Substitutions in an antibody Fv against a metal-sensing repressor

The surface this antibody Fv covers belongs to a metal-sensing transcriptional repressor from Comamonadaceae. It consists of two largely hydrophobic helical stretches and the loop between them, with acidic residues clustered where the second helix begins.

Target sequence: MSMVKDEAGKKALCDRLARVEGQLRGLQKLIQAEAESEKVAQQMTAARKALDKAFFALVATLIAEGQVDSDEVAALLLRFA

Starting antibody: VH: EVQLQQSGPVLVKPGASVKISCKASGYTFTRASMHWVRQSNGKSLEWIGRIDPKNDETSYKHNFKDKASLTVDKSSSTAYMELHSLTSEDSAVYYCARSFLNYWGQGTTLTVSS VL: QAVVTQESALTTSPGETVTLTCRSSTGAITKRHLVNWVQEKPDHLFTGLIAGTRIILPGVPARFSGSLIGDKAALTITGAQTEDEAIYFCALEEDKRLVFGGGTKLTVL

The two are predicted to dock like this:
Amino acid sequence: MSMVKDEAGKKALCDRLARVEGQLRGLQKLIQAEAESEKVAQQMTAARKALDKAFFALVATLIAEGQVDSDEVAALLLRFA
Amino acid sequence: EVQLQQSGPVLVKPGASVKISCKASGYTFTRASMHWVRQSNGKSLEWIGRIDPKNDETSYKHNFKDKASLTVDKSSSTAYMELHSLTSEDSAVYYCARSFLNYWGQGTTLTVSS
Amino acid sequence: QAVVTQESALTTSPGETVTLTCRSSTGAITKRHLVNWVQEKPDHLFTGLIAGTRIILPGVPARFSGSLIGDKAALTITGAQTEDEAIYFCALEEDKRLVFGGGTKLTVL
Repeated sequence: MSMVKDEAGKKALCDRLARVEGQLRGLQKLIQAEAESEKVAQQMTAARKALDKAFFALVATLIAEGQVDSDEVAALLLRFA
Repeated sequence: EVQLQQSGPVLVKPGASVKISCKASGYTFTRASMHWVRQSNGKSLEWIGRIDPKNDETSYKHNFKDKASLTVDKSSSTAYMELHSLTSEDSAVYYCARSFLNYWGQGTTLTVSS
Repeated sequence: QAVVTQESALTTSPGETVTLTCRSSTGAITKRHLVNWVQEKPDHLFTGLIAGTRIILPGVPARFSGSLIGDKAALTITGAQTEDEAIYFCALEEDKRLVFGGGTKLTVL
């Protein structure tokens, strides 16, 4: 069963994930270029926060749509949050 | 748009039973449990119980176990709460609220008066 | 059964950050719990703000956030507005049962 069925919702989520993907590629370049450890840590933290926001946006969408069993949504929160 | 539309205000005498309805729209009714909550004298909220429309499974707060009966009608996407043996202490505004409490009905005022 | 405790009243000013807390009598509130936050405005208008401890619901102003702070759940309003004057309830979900806190009356002067 699809987690998110609304096309605009799927696009918004995938756009958030694409941003994280770009951040991770940039981070790889920083590490390969031997950037300062504080700069690497700052960028890694930014990417981690962006991914967390994507996860919370996914869950908020599932709650709002009400098309996925609410017990399953609660289980996602308890297992993965 | 998710909406929970409750039945209108009720005035009854002590000892009566009433049935309050909550018609849901804008989502798949069987995918989310419905909570029932009351608020007495504009004060704190008190959870009464929950029903899962998928399988009719219910949970009740202990002191409401014999006071309230929760049911659903899947064909009309409507949840019901029947309250039994009413006393003046049951006078309150009663709400239905969907799982995660993100959507609430408008409330049903119940007045129990001699 | 758990008793859920909230501050009875808090006063803040527009632009200030205020944090409301939600504590369980049975122990720490952790990631194994789900806490929902609800706003009550005049005329019995209830609006969900936070689901599952940290999920900001769609349409809720960005100044609202949910978190765990120590052994409590918290609702933080960063840059309070006058329209945030309301009563705020937390609801602790455990084993398909809910327990509401007593509610916090927030005054914004």

All structures and outcomes here are computed predictions, untested by experiment. Numbering runs sequentially along each chain, with antibody residues marked heavy or light. Each design is made from the running best, initially the starting antibody, and compared with it.

Design 1. Does changing light lysine 31 to arginine and light isoleucine 56 to arginine make the complex less stable?

Result: No, predicted stability is about the same. Light Lys31 only grazes target Leu78 and Ala81, whereas arginine hydrogen-bonds to the Ala81 backbone. Light position 56 stays at the fringe of target Ala60. The new bond brings no evident benefit, and neither substitution is kept.

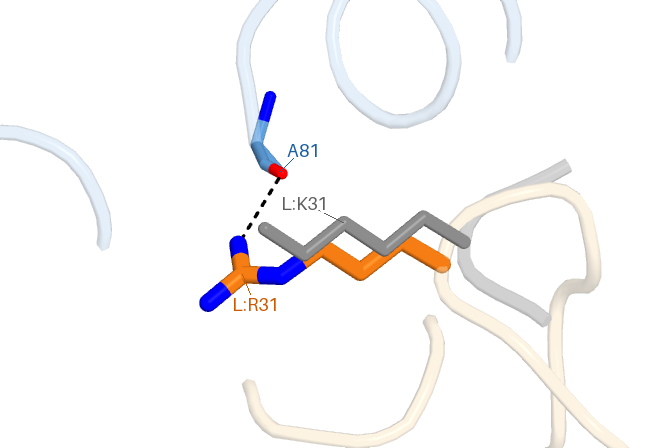
Light lysine 31 to arginine is shown with target Ala81, the old side chain in gray, the new in orange and the target in blue. Here and below, any dashes link polar atoms that lie close in one sampled model; only those that persist from model to model count as bonds in the text.

Design 2. With light histidine 33 to tyrosine and light arginine 54 to lysine, is binding tightened or loosened?

Result: Seemingly neither, as modelled. Either ring at light 33 just brushes target Leu78. Light Lys54 lies against target Phe56 as arginine does, plausibly because both offer a long aliphatic stem. The running best stands.

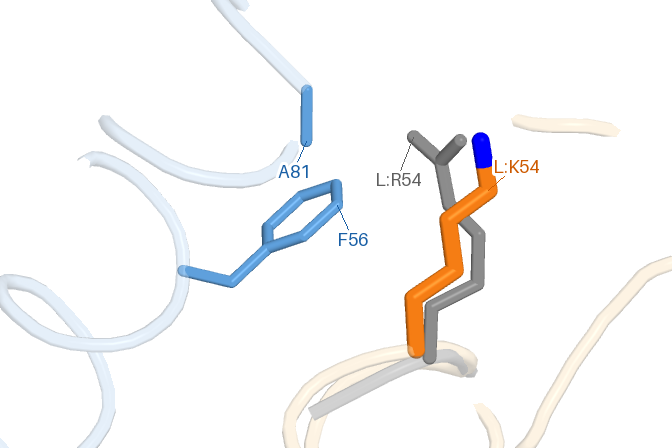
Light arginine 54 to lysine is shown with target Phe56 and Ala81.

Design 3. How do heavy phenylalanine 100 to tyrosine and light glycine 52 to serine change affinity?

Result: They are predicted to lower it sharply. Heavy Phe100 rests against target Ile63, Ser70, Val73, Ala74 and Leu77, and light Gly52 skims target Leu77. The variant cannot be placed reliably, so its contacts are unknown. Extra hydroxyls and bulk may suit this mostly nonpolar patch poorly, but neither substitution can be blamed alone. Both are dropped.

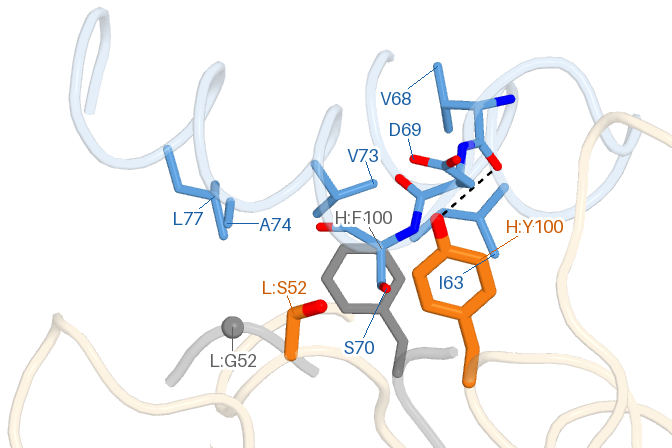
Heavy phenylalanine 100 to tyrosine and light glycine 52 to serine are shown with target residues including Ile63, Ser70, Val73 and Leu77.

Design 4. Do light proline 58 to isoleucine and light glutamate 93 to aspartate destabilize the association?

Result: No, the modelled association becomes more stable. Light Ile58 meets target Ala60 and Ala64, as proline does, and neither acid at light 93 holds a steady contact. Elsewhere, heavy Tyr27 leaves target Gly66, and heavy Asn102 loses its hydrogen bond to the target Ile63 backbone. Isoleucine may cover the small alanines better, though the contacts do not explain the gain. This becomes the running best.

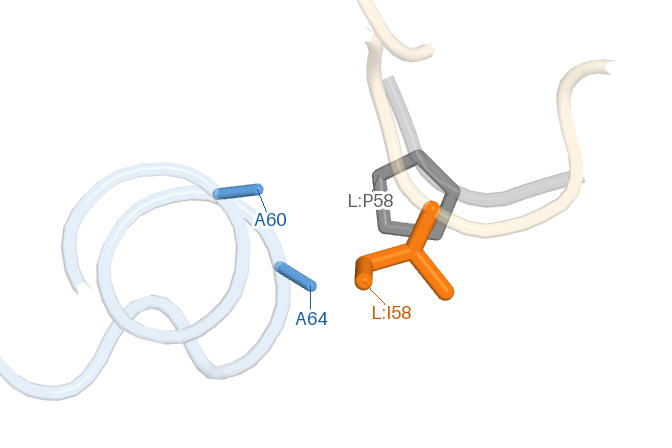
Light proline 58 to isoleucine is shown with target Ala60 and Ala64.

Design 5. With heavy alanine 32 to leucine and light leucine 34 to phenylalanine, is binding tightened or loosened?

Result: Tightened, by the look of the prediction. Heavy Ala32 hardly reaches target Ser70, while leucine settles against Gly66 and Asp69 in the target loop. Light Leu34 contacts target Ala74, Leu77 and Leu78, and phenylalanine shifts to Val73 and Ala74.

Heavy Ser33 gains backbone and side-chain hydrogen bonds to target Asp69, although heavy Asp52 now sits near that like charge. Heavy Arg31 loses contacts with target Asp69 and Ser70, and heavy Arg50 loses its salt bridge to target Asp71. The larger nonpolar side chains and new bonds may outweigh these costs. Both substitutions are carried forward.

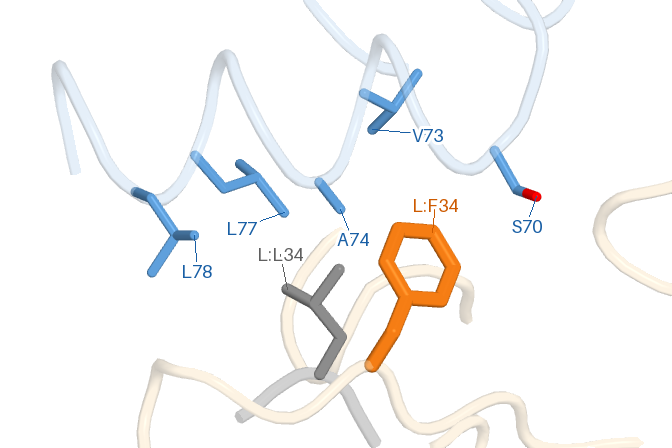
Light leucine 34 to phenylalanine is shown with target Ser70, Val73, Ala74, Leu77 and Leu78.

Design 6. How do heavy tyrosine 27 to tryptophan and light isoleucine 56 to serine change affinity?

Result: They are expected to leave it about unchanged. Neither aromatic at heavy 27 engages the target steadily, and light 56 only grazes target Ala60 before and after. Heavy Ser99 gains a hydrogen bond to target Ser70, to no clear effect. Neither substitution is kept.

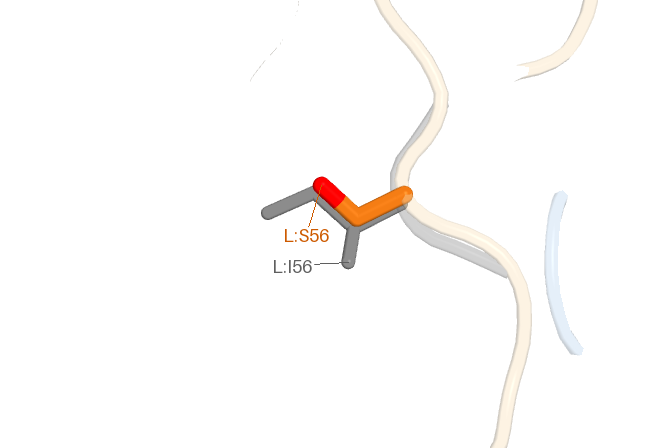
Light isoleucine 56 to serine is shown, with no target residue near enough to draw.

Design 7. Do heavy serine 33 to methionine and heavy serine 99 to asparagine make the association less stable?

Result: Yes, it is predicted to be less stable. Both serines hydrogen-bond to target Asp69. Heavy Met33 makes no lasting contact, and heavy Asn99 bonds to target Ser70 instead. Among other shifts, light Lys96 gains a salt bridge to target Asp71, while light Arg32 and Leu57 lose their packing against target Leu78 and Ile63, respectively. Removing small hydrogen-bond donors from around the aspartate is a likely cost. The serines stay.

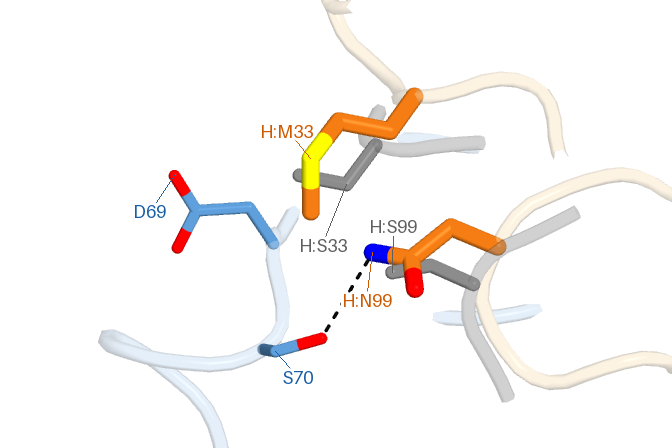
Heavy serine 99 to asparagine and heavy serine 33 to methionine are shown with target Asp69 and Ser70.

Design 8. With heavy serine 33 to asparagine, heavy phenylalanine 100 to tyrosine and light arginine 54 to valine, is binding tightened or loosened?

Result: Loosened, as computed. Heavy Asn33 keeps the backbone hydrogen bond to target Asp69 but loses the side-chain one. Heavy Tyr100 retains most of phenylalanine's packing and adds hydrogen bonds to the backbone of target Val68, Asp69 and Ser70. Light Val54 still meets target Phe56, now joined by light Ile55. The added bonds may not repay the lost serine bond or the cost of stripping water from a hydroxyl, but the effects cannot be separated. All three substitutions are dropped.

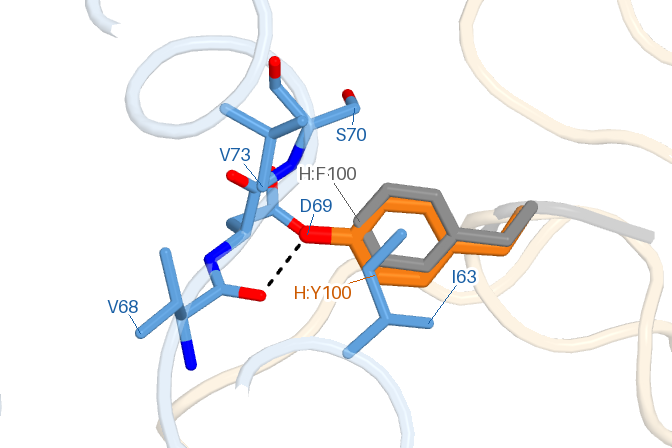
Heavy phenylalanine 100 to tyrosine is shown with target Ile63, Val68, Asp69, Ser70 and Val73.

Design 9. What do heavy phenylalanine 100 to valine and heavy asparagine 102 to aspartate do to affinity?

Result: They are predicted to raise it. Heavy Phe100 spans target Ile63, Val68, Asp69, Ser70 and Val73, whereas valine touches just Ile63 and Ser70. Heavy 102 remains marginal to target Ile63. Heavy Leu32 now reaches target Val68, and heavy Arg98 hydrogen-bonds to the backbone of target Ile63 and Ala64, though light Phe34 leaves target Val73. A smaller nonpolar residue may let its neighbors settle closer. The pair enters the running best.

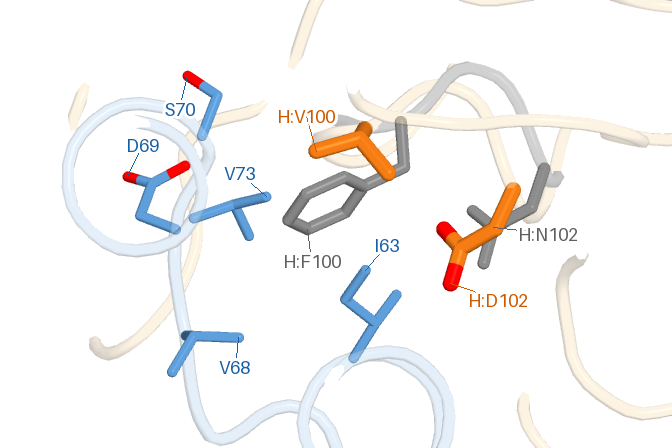
Heavy phenylalanine 100 to valine and heavy asparagine 102 to aspartate are shown with target Ile63, Val68, Asp69, Ser70 and Val73.

Design 10. Do heavy serine 33 to threonine and heavy aspartate 56 to glycine make the complex less stable?

Result: No, modelled stability is much the same. Threonine preserves both of serine's hydrogen bonds to target Asp69, suggesting that either small hydroxyl side chain serves. Heavy 56 has no steady target contact in either form. The running best is unchanged.

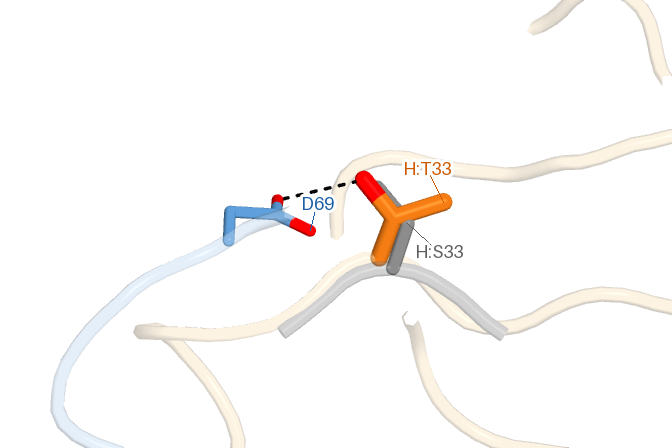
Heavy serine 33 to threonine is shown with target Asp69.

Design 11. With heavy tyrosine 27 to tryptophan and light isoleucine 56 to serine, now on the current running best, is binding tightened or loosened?

Result: Seemingly neither, in the prediction. Unlike tyrosine, heavy Trp27 brushes target Glu65 and Gly66, while light Ser56 skims target Ala60 as isoleucine does. Light Ile55 gains contact with target Phe56. These changes appear too peripheral to matter, and the pair is set aside.

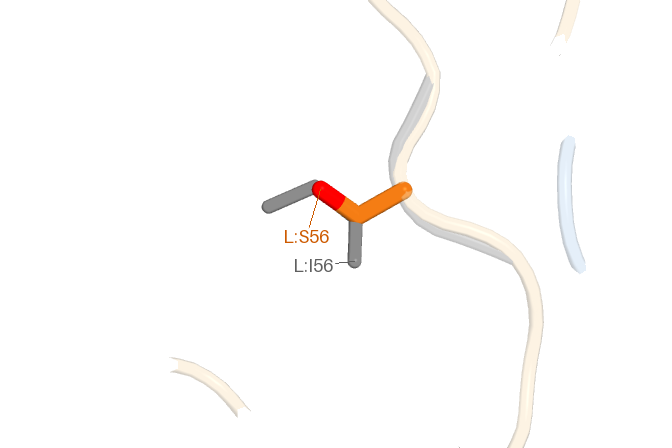
Light isoleucine 56 to serine is shown without target residues, none being close enough.

Design 12. How do heavy tyrosine 27 to tryptophan, heavy leucine 101 to threonine and light histidine 33 to aspartate change affinity?

Result: Computed affinity rises. Heavy Trp27 gains only a glancing contact with target Gly66, and heavy 101 and light 33 have no steady target contact before or after. Elsewhere, light Lys96 forms a salt bridge with target Asp69 and lies against target Asp71. The benefit may therefore be indirect, and no single substitution can be credited. All three are carried forward.

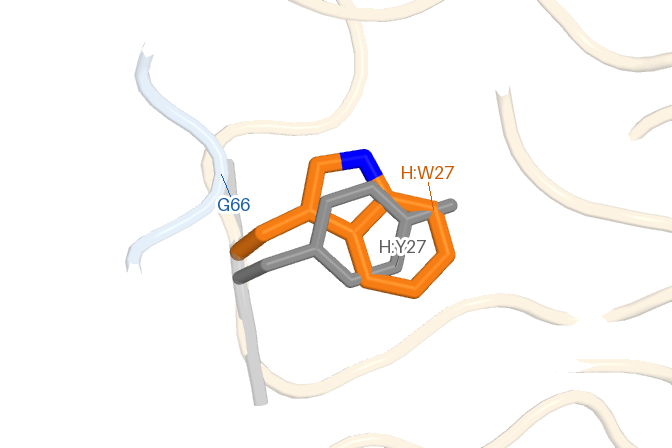
Heavy tyrosine 27 to tryptophan is shown with target Gly66.

Design 13. Do light phenylalanine 34 to leucine and light isoleucine 58 to proline make the association less stable?

Result: Yes, it is predicted to be far less stable. Light Phe34 by now covers target Ala74, Leu77 and Leu78, but leucine holds only Ala74. Light Ile58 covers target Ala60, Thr61 and Ala64, and proline gives up Thr61. Heavy Val100 also loses target Ile63. Restoring these two starting residues seems to thin the packing on both helices at once. Neither reversion is kept.

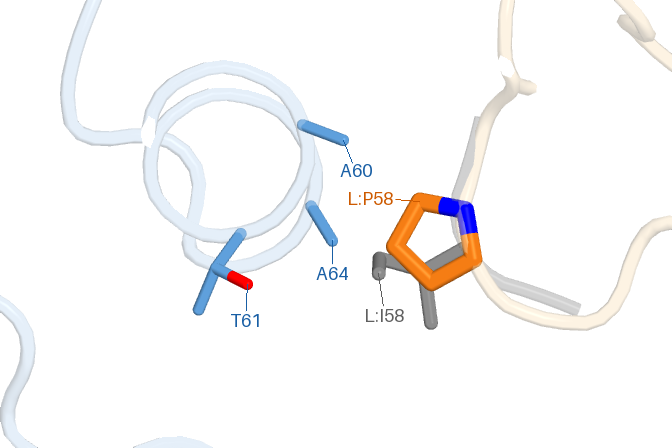
Light isoleucine 58 to proline is shown with target Ala60, Thr61 and Ala64.

Design 14. With light lysine 31 to arginine and light glycine 52 to aspartate, is binding tightened or loosened?

Result: Loosened, by the look of the model. Light 31 stays peripheral, grazing target Leu78 and now Ala81. Light Gly52 scarcely meets target Leu77, whereas aspartate presses against Val73 and Leu77. A charge against these hydrophobic residues is the likelier problem, especially as light Arg31 appears harmless in design 1. The running best stands.

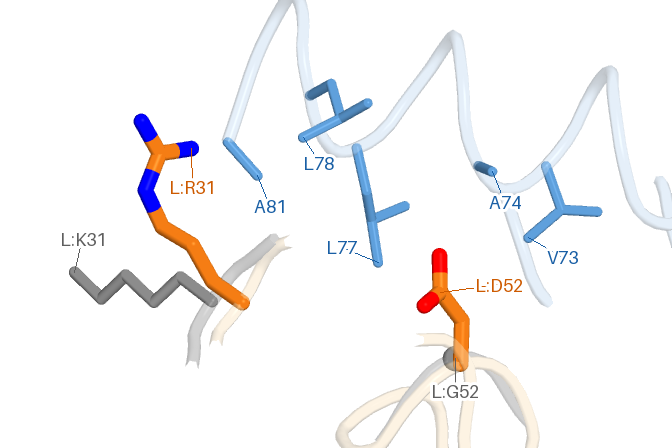
Light glycine 52 to aspartate and light lysine 31 to arginine are shown with target Val73, Ala74, Leu77, Leu78 and Ala81.

Design 15. How do heavy arginine 31 to tyrosine and light arginine 32 to lysine change affinity?

Result: They are expected to lower it. Heavy Arg31 hydrogen-bonds to the target Gln67 backbone and forms a salt bridge with target Glu72, while tyrosine merely brushes target Gly66 and Asp69. Light Lys32 keeps arginine's contact with target Leu78, but light Phe34 trades target Leu77 and Leu78 for Val73. The lost polar anchor and the shifted packing could both contribute. Both substitutions are dropped.

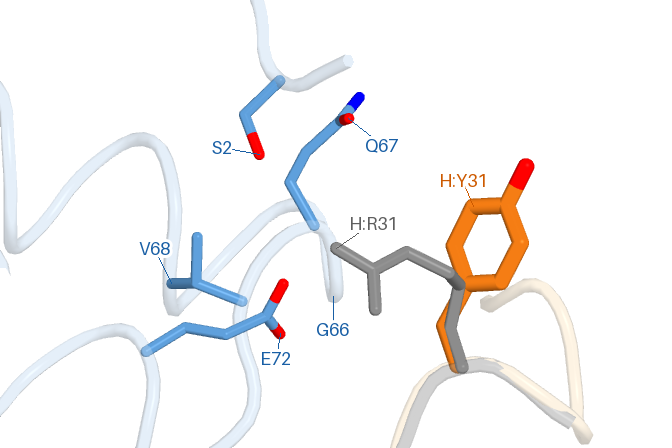
Heavy arginine 31 to tyrosine is shown with target Ser2, Gly66, Gln67, Val68 and Glu72.

The best overall is design 12, which also carries the substitutions of designs 4, 5 and 9. Its interface is confidently modelled, and it is predicted to bind far better than the starting antibody.

Final antibody: VH: EVQLQQSGPVLVKPGASVKISCKASGWTFTRLSMHWVRQSNGKSLEWIGRIDPKNDETSYKHNFKDKASLTVDKSSSTAYMELHSLTSEDSAVYYCARSVTDYWGQGTTLTVSS VL: QAVVTQESALTTSPGETVTLTCRSSTGAITKRDFVNWVQEKPDHLFTGLIAGTRIILIGVPARFSGSLIGDKAALTITGAQTEDEAIYFCALDEDKRLVFGGGTKLTVL

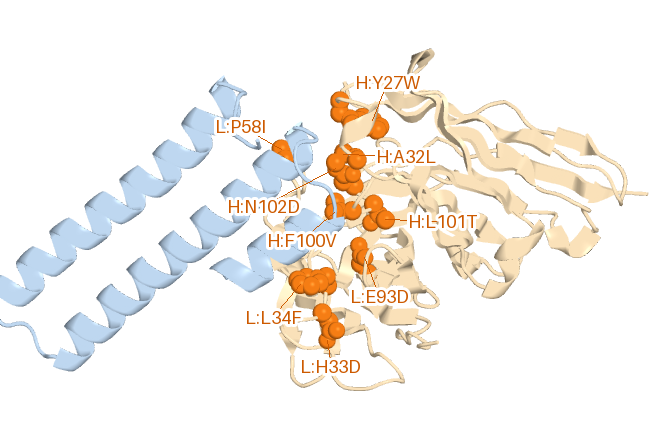
The whole final complex is shown with the target pale blue, the antibody pale orange and the side chains that differ from the start as orange spheres.

On the target's helices, the predictions favor broad nonpolar cover. Light Ile58 lies over target Ala60, Thr61 and Ala64, and light Phe34 over target Ala74, Leu77 and Leu78. Light Ile55 bridges the two helices, light Leu57 meets target Ile63, and light Arg54 and Arg32 lean on target Phe56 and Leu78, respectively. A compact valine at heavy 100 suits target Ile63 and Ser70, with heavy Leu32 covering the loop.

Around the acidic cluster, they favor hydrogen-bond donors and positive charge: small hydroxyl side chains at heavy 33 and 99, plus light Lys96, for target Asp69, and heavy Arg31 for target Gln67 and Glu72. Heavy Arg98 adds a bond to the target Ile63 backbone.

They disfavor tyrosine at heavy 100, serine or aspartate in place of light Gly52, loss of the polar anchors at heavy 31, 33 and 99, and a joint return to leucine and proline at light 34 and 58. Because every design changes more than one residue, each single-position preference remains an inference.